Designing a minibinder for an IS110-like transposase domain

This site asks one small protein to satisfy different kinds of chemistry at once. Aromatic and aliphatic side chains lie beside acidic ones, so a partner must cover oily surface without leaving charges or backbone groups short of polar company. The target is a transposase IS110-like N-terminal domain-containing protein from an Alphaproteobacteria bacterium, and the binder has 77 residues. All structures and outcomes here come from computation, not experiment.

Target sequence: MTMNFIGCDIGKKVLDVYYREKIVKFENKKEGIQKLIAHGKKVEKARIILEPTGGYERSLMRECAAHALLVSCVNPFYVRNFARSKRSCKNR

Starting binder: MEFELALIKKNDTYYFVDENGEVLGSLPAKYVKRRLLILAALVAFAESHGIDKPVDFSYEYYEKDGRLYLRIRRERQ

Predicted complex (target, then binder):
Amino acid sequence: MTMNFIGCDIGKKVLDVYYREKIVKFENKKEGIQKLIAHGKKVEKARIILEPTGGYERSLMRECAAHALLVSCVNPFYVRNFARSKRSCKNR
Amino acid sequence: MEFELALIKKNDTYYFVDENGEVLGSLPAKYVKRRLLILAALVAFAESHGIDKPVDFSYEYYEKDGRLYLRIRRERQ
């Protein structure tokens, strides 16, 4: 029994979503996020993988929590990433 | 516990290849941005390993001998 992972690259204005080797783009604002959530809700046992960007992910994460859409975080290990943290992104 | 993927571009597509030579997934090169390539490779890794628990990942993205690699660590707890 496995989760179905959806990759989401968080841009300032655009959310690039990777699922089943395809890319779909949504606007990083309320309307676009609602469309992304609708797509994610069609996926059984969906979990979004994203890298926190220090703020641009906040609206998406709030909406995912509101709709019980699970999120996992990824973080870089290497030193050049000054925003690196050991935070986890959870919809507990 | 670390895993490594090679991110190999062939015929305008990036393939994510594990240490056993198995292709876990792909992404057409026309969509490639660094973060999206990393996320796509992590998705392919997580699905191929049957991950069924909420876990966070950490990664190192690097180039060695002209090839791109993604080293993946699963966060504990």
């Amino acid at each position: 029994m496995t989760m179905n992972f959806i990759g989401c690259d968080i841009g300032k204005k655009v959310l690039d979503v990777y699922y089943r080797e395809k890319i779909v783009k949504f606007e990083n604002k309320k309307e676009g996020i609602q469309k992304l959530i609708a797509h994610g809700k069609k996926v059984e046992k969906a979990r979004i993988i994203l890298e926190p960007t220090g703020g641009y992910e906040r609206s998406l994460m709030r909406e995912c929590a509101a709709h019980a859409l699970l999120v996992s975080c990824v973080n870089p290990f290497y030193v050049r990433n000054f925003a690196r943290s050991k935070r986890s992104c959870k919809n507990r | 516990m670390e895993f490594e993927l090679a991110l190999i571009k062939k015929n305008d597509t990036y393939y994510f290849v594990d240490e056993n030579g198995e292709v876990l997934g792909s992404l057409p090169a026309k969509y490639v941005k660094r973060r999206l390539l990393i996320l796509a490779a992590l998705v392919a890794f997580a699905e191929s390993h049957g991950i069924d628990k909420p876990v966070d990942f950490s990664y190192e993205y690097y180039e060695k001998d002209g090839r791109l690699y993604l080293r993946i660590r699963r966060e504990r707890q």

The binder lays its helix across the target's strands, with its own strands and loops making contact on either side. Each candidate alters the current lead, initially the starting binder, and is compared with it.

1. Would K33->G make the binder better? Probably not; it looks worse in the prediction. From a binder loop, K33 forms salt bridges with the target's D9 and D16. Glycine makes no lasting contact, so the loss of this charge pairing is the likely cost. The lead keeps K33.

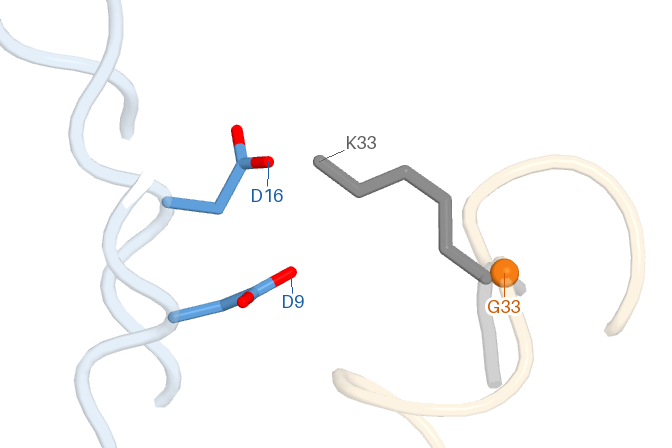
K33->G near the target's D9 and D16, with the old side chain in gray, the new one in orange and target residues in blue. Throughout, dashed lines are the polar contacts of just the one model drawn; a bond that most other predictions lack is treated as absent in the text.

2. Would the V55->P variant be expected to bind less well than the current lead? No, it is predicted to bind better. In its loop, V55 makes a backbone hydrogen bond to the target's S72. Proline gives that up but rests against the target's F5, I49 and S72, and the added nonpolar contact plausibly outweighs the bond. This candidate becomes the current lead.

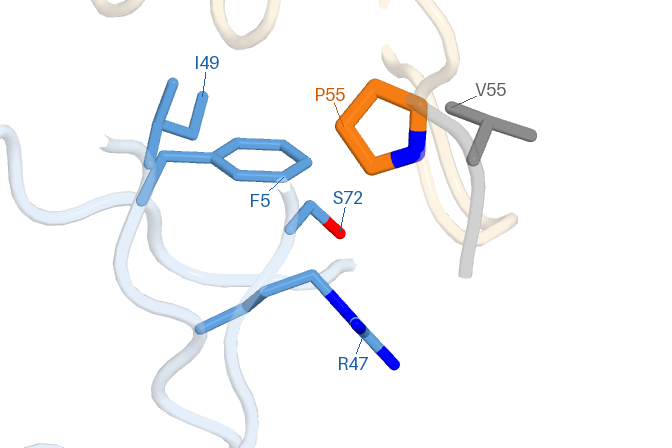
V55->P with the target's F5, R47, I49 and S72.

3. Is K33->S worth making? Probably not; predicted binding falls sharply. Serine is polar but short and uncharged. The salt bridges to the target's D9 and D16 disappear, and the binder settles in a different position. Like glycine, it suggests that the charge matters, though the local contacts do not explain the steeper fall. K33 stays.

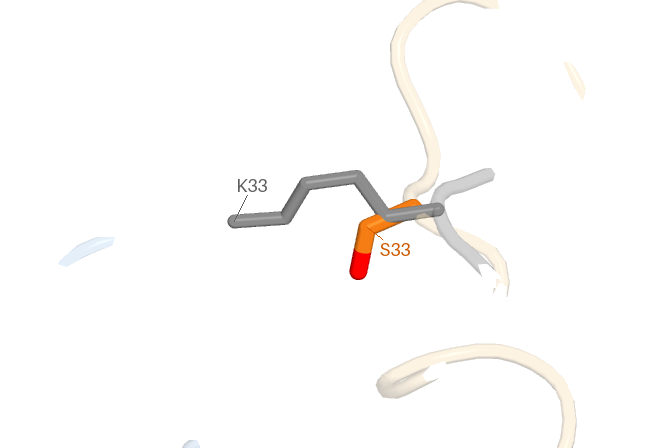
K33->S, with the old binder laid onto the new pose and no target residue close enough to draw.

4. What does A40->P do to affinity? Computed affinity drops steeply. A40 sits in the helix, against the target's Y18, and with proline there no reliable complex emerges. Proline cannot donate a helical backbone hydrogen bond and may distort this part of the interface. The change is dropped.

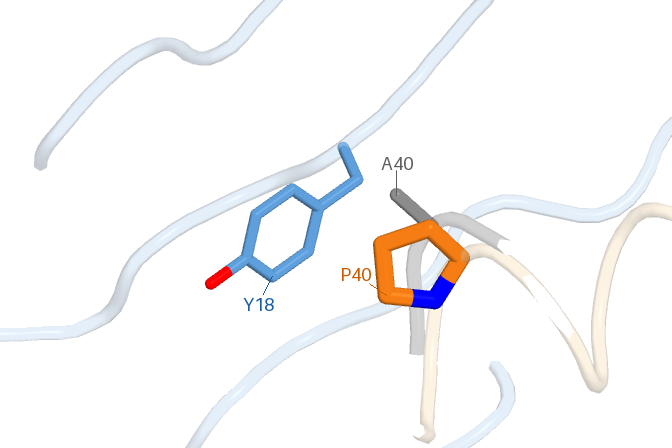
A40->P beside the target's Y18.

5. Would V43->I improve the binder? Probably not; predicted binding is weaker. Isoleucine keeps this helix position's contacts with the target's F5 and Y18 and adds I49, while the binder's L39 reaches target C8. However, the binder's E47 loses its hydrogen bond to the backbone of target F5, and the binder's I51 leaves that residue too. The extra bulk seems to displace useful neighbors, and V43 remains.

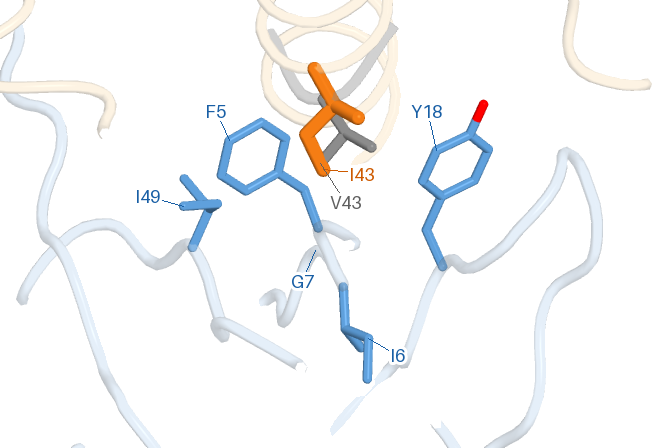
V43->I among the target's F5, I6, G7, Y18 and I49.

6. Would a variant with Y59->M and R73->M be expected to bind less well than the current lead? Yes, the prediction is weaker. Both positions lie in binder strands. Y59 hydrogen-bonds to the target's E51, touches E51, N75 and P76, and pairs backbone to backbone with N75 and F77; methionine retains only P76. R73 leans on target F77, whereas M73 makes no steady contact. The binder shifts, loosening its hold on target F5 and R47. The cost cannot be divided between the changes, and neither is kept.

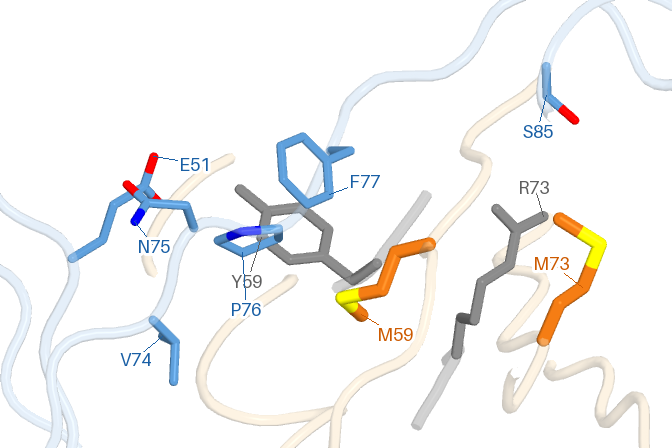
Y59->M and R73->M with the target's E51, V74, N75, P76 and F77.

7. Are R35->W and E47->D worth making together? Probably not; a large fall in binding is predicted. From the helix, R35 forms a salt bridge with target D9 and a hydrogen bond to the backbone of target I10. Tryptophan makes neither, lying against target E51 and P76 as the binder docks differently. Farther along the helix, the shorter D47 touches target M3 but lacks the bond that E47 makes to the F5 backbone. Either loss could matter, and the lead stands.

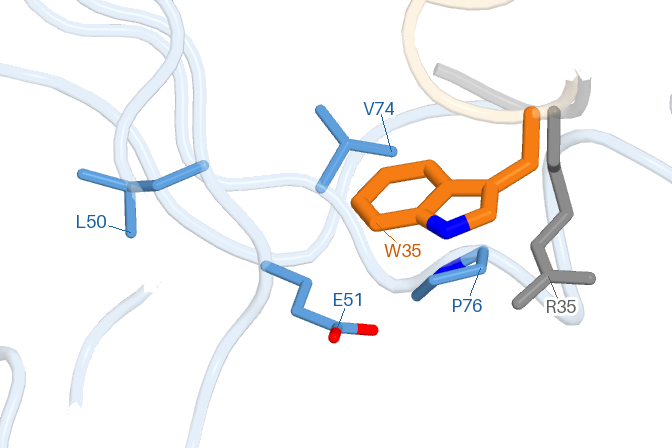
R35->W near the target's L50, E51, V74 and P76, with the old binder laid onto the new pose.

8. How does L39->Y affect affinity? Modelled affinity decreases. L39 extends from the helix to the target's D9, I49 and L50. Tyrosine instead meets target V74, in a rearranged complex. Its ring is probably too large for the space that leucine fills, and it is not adopted.

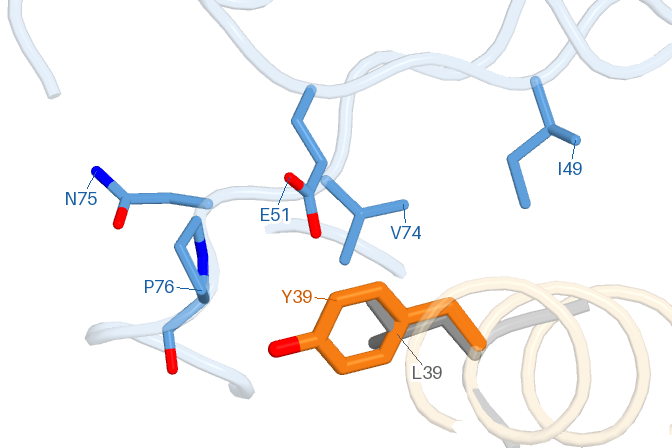
L39->Y near the target's I49, E51, V74, N75 and P76, with the old binder laid onto the new pose.

9. Would A40->D make the binder better? Probably not; the prediction is far worse. Alanine's contact with target Y18 gives way to no dependable binding arrangement. Aspartate likely brings too much bulk, as well as a charge, up against the aromatic ring. A40 stays.

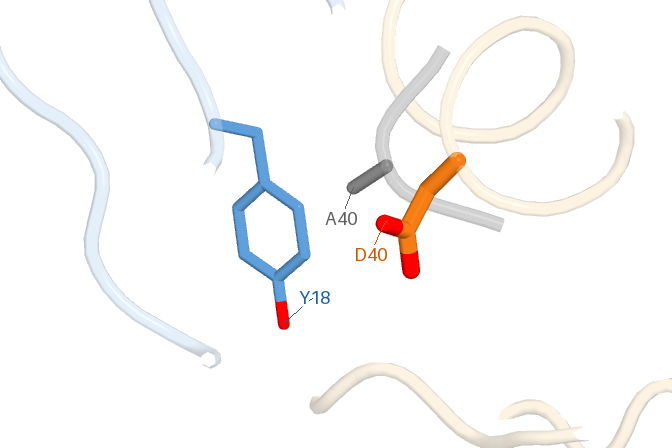
A40->D beside the target's Y18.

10. Would the E75->N variant be expected to bind less well than the current lead? No, about as well in the prediction. Neither side chain at this binder loop position holds on to the target, which probably explains the indifference. The binder's P55 gains contact with target R47 to no evident benefit, and the lead is unchanged.

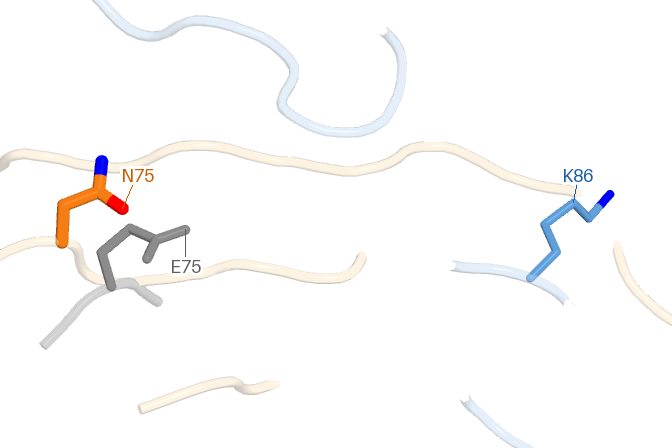
E75->N near the target's K86.

11. Is E47->Q worth making? Probably, yes; a gain in binding is predicted. The binder's E47 lies against target F5 and hydrogen-bonds to its backbone. Glutamine trades the packing for hydrogen bonds to the backbones of both M3 and F5. Its amide can donate as well as accept, which should suit exposed backbone better than a carboxylate does. This becomes the current lead.

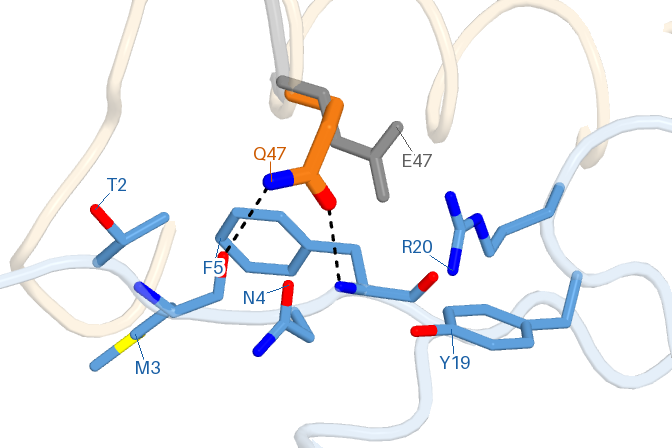
E47->Q with the target's T2, M3, N4 and F5.

12. What does L36->R do to affinity? Computed affinity falls a long way. In the helix, L36 covers the target's D9, D16 and I23. Arginine keeps I23 and forms a salt bridge with D16, but comes close to the target's positive K25. Meanwhile the binder's K33 loses its salt bridges, and its R35 loses the bond to target I10. The new charge apparently disrupts more than it supplies, so L36 remains.

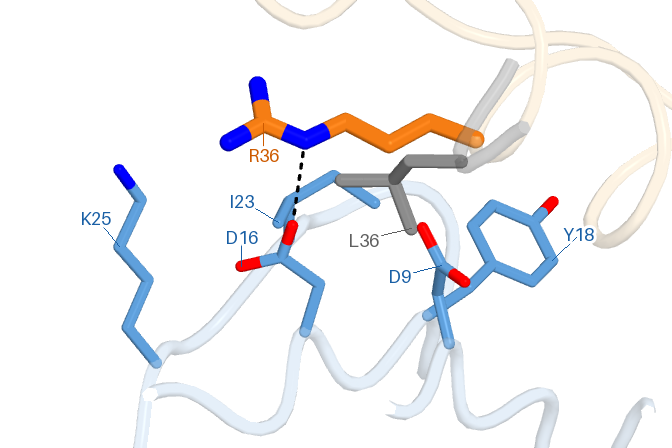
L36->R among the target's D9, D16, Y18, I23 and K25.

13. Would A40->K improve the binder? Probably not; it looks much worse in the prediction. Where alanine nestles against target Y18, lysine yields no trustworthy complex. With either charge faring badly, lack of room is a plausible common cause. The lead keeps alanine.

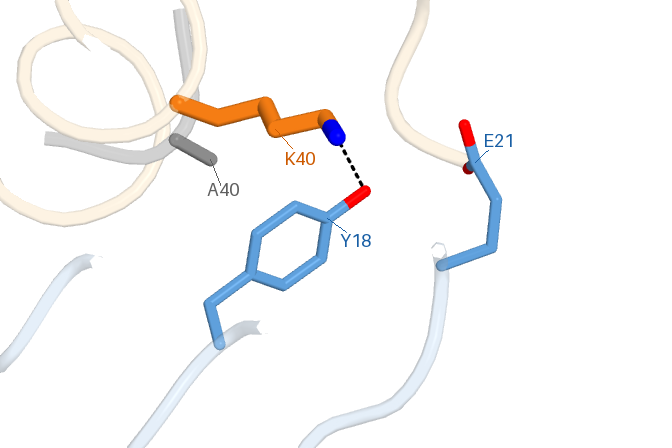
A40->K near the target's Y18 and E21.

14. Would a variant with R35->L and L42->M be expected to bind less well than the current lead? Yes, far less well by prediction. Leucine at 35 touches only target P76, abandoning arginine's links to D9 and I10 and its contact with E51 and T53. Position 42, also helical, moves from target V74 to V79 as the binder reorients. Losing R35 is again a suspect, although it is never changed alone. Both changes are discarded.

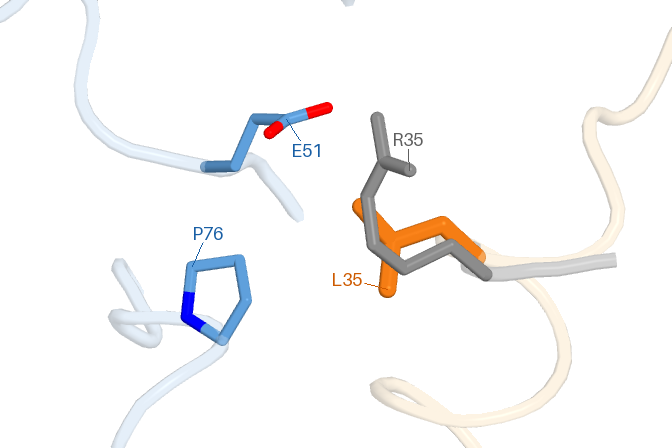
R35->L near the target's E51 and P76, with the old binder laid onto the new pose.

15. Is A40->V worth making? Probably not; binding is predicted to fall markedly. Valine still touches target Y18, and the binder's L39 gains target G7 and C8. Yet the binder's L27, R35 and L36 lose touch with target Y18, E51 and D16, respectively. Even a small branched side chain seems to wedge the surfaces out of register. A40 is retained.

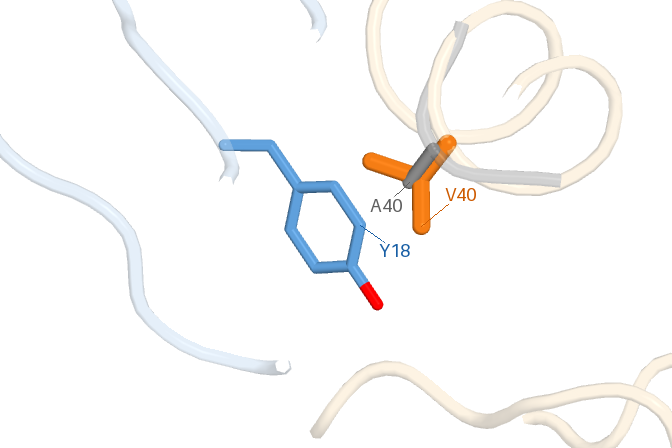
A40->V beside the target's Y18.

16. How do L39->I and P54->D together affect affinity? Predicted affinity increases. In the helix, isoleucine keeps target D9 and exchanges I49 and L50 for G7. In the loop, P54 rests against target M3 and R47, whereas aspartate hydrogen-bonds to target S72. A better helix fit, the new bond or both could be responsible. The pair passes into the current lead.

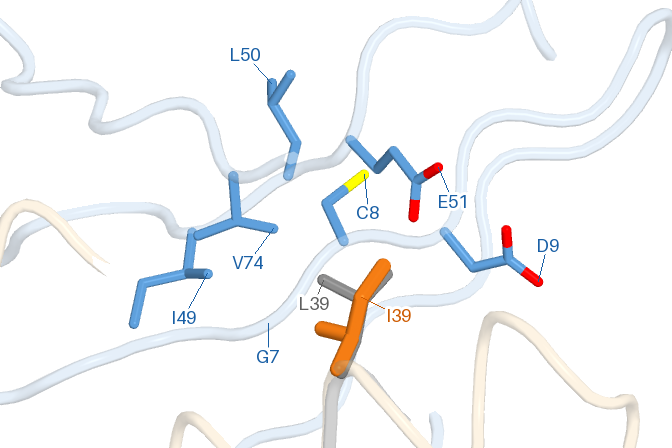
L39->I among the target's G7, C8, D9, I49 and L50.

17. Would A40->S make the binder better? Probably not; predicted binding looks unchanged. Serine keeps the contact with target Y18, and the binder's I39 picks up target C8. Being close to alanine in size, serine presumably fits where the bulkier substitutes do not. The lead keeps A40.

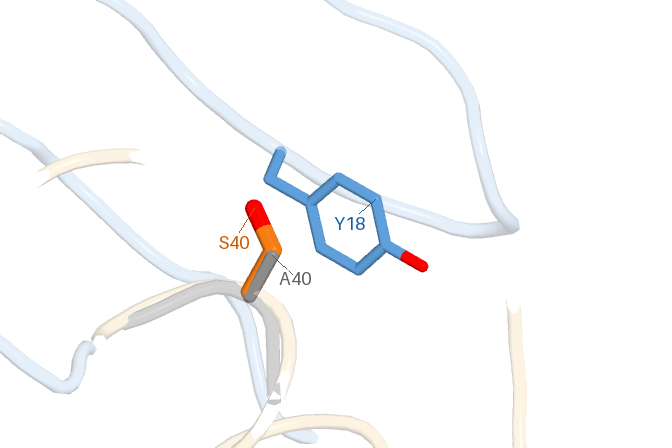
A40->S beside the target's Y18.

18. Would the Q77->N variant be expected to bind less well than the current lead? No, the predictions are about equal. This is the binder's last residue, and neither amide engages the target consistently, so shortening it probably matters little. Q77 stays.

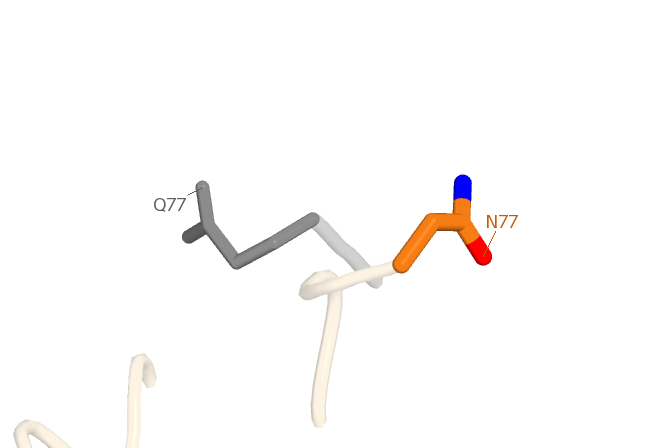
Q77->N, with no target residue close enough to draw.

The best design overall is candidate 16, carrying L39->I, E47->Q, P54->D and V55->P. It is predicted to bind far better than the starting binder, with a confidently modelled interface.

Final binder: MEFELALIKKNDTYYFVDENGEVLGSLPAKYVKRRLLIIAALVAFAQSHGIDKDPDFSYEYYEKDGRLYLRIRRERQ

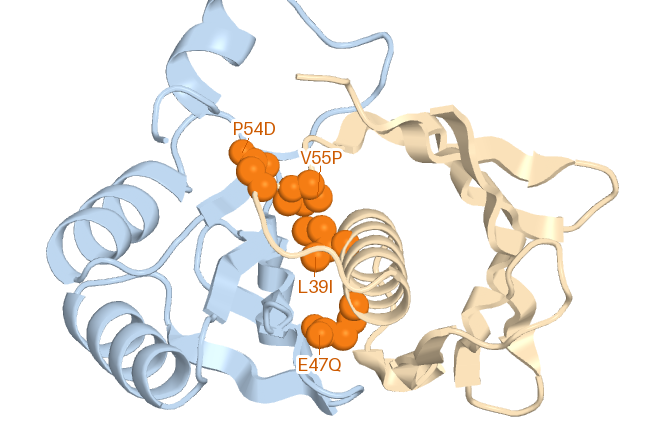
The final complex, with the target in pale blue, the binder in pale orange and side chains that differ from the start as orange spheres.

Against this target, the predictions favor a positive K33 facing the target's D9 and D16, with a nonpolar L36 nearby. They also favor keeping the binder's R35 for target D9 and I10, and its Y59 for target E51 and the N75 to F77 loop, although those residues are changed only in pairs. Along the helix, fit appears to count for more than bulk: leucine or isoleucine at 39, alanine or serine at 40 against target Y18, and valine at 43. Around target F5, glutamine at 47 is favored for bonding to the backbone and proline at 55 for nonpolar contact. Aspartate at 54 reaches target S72, but its benefit is seen only together with I39. The predictions argue against removing the charge at 33, adding arginine at 36, placing tyrosine at 39, enlarging 43, or putting proline or anything bulkier than serine at 40. The changes tried at binder positions 75 and 77 offer no predicted gain.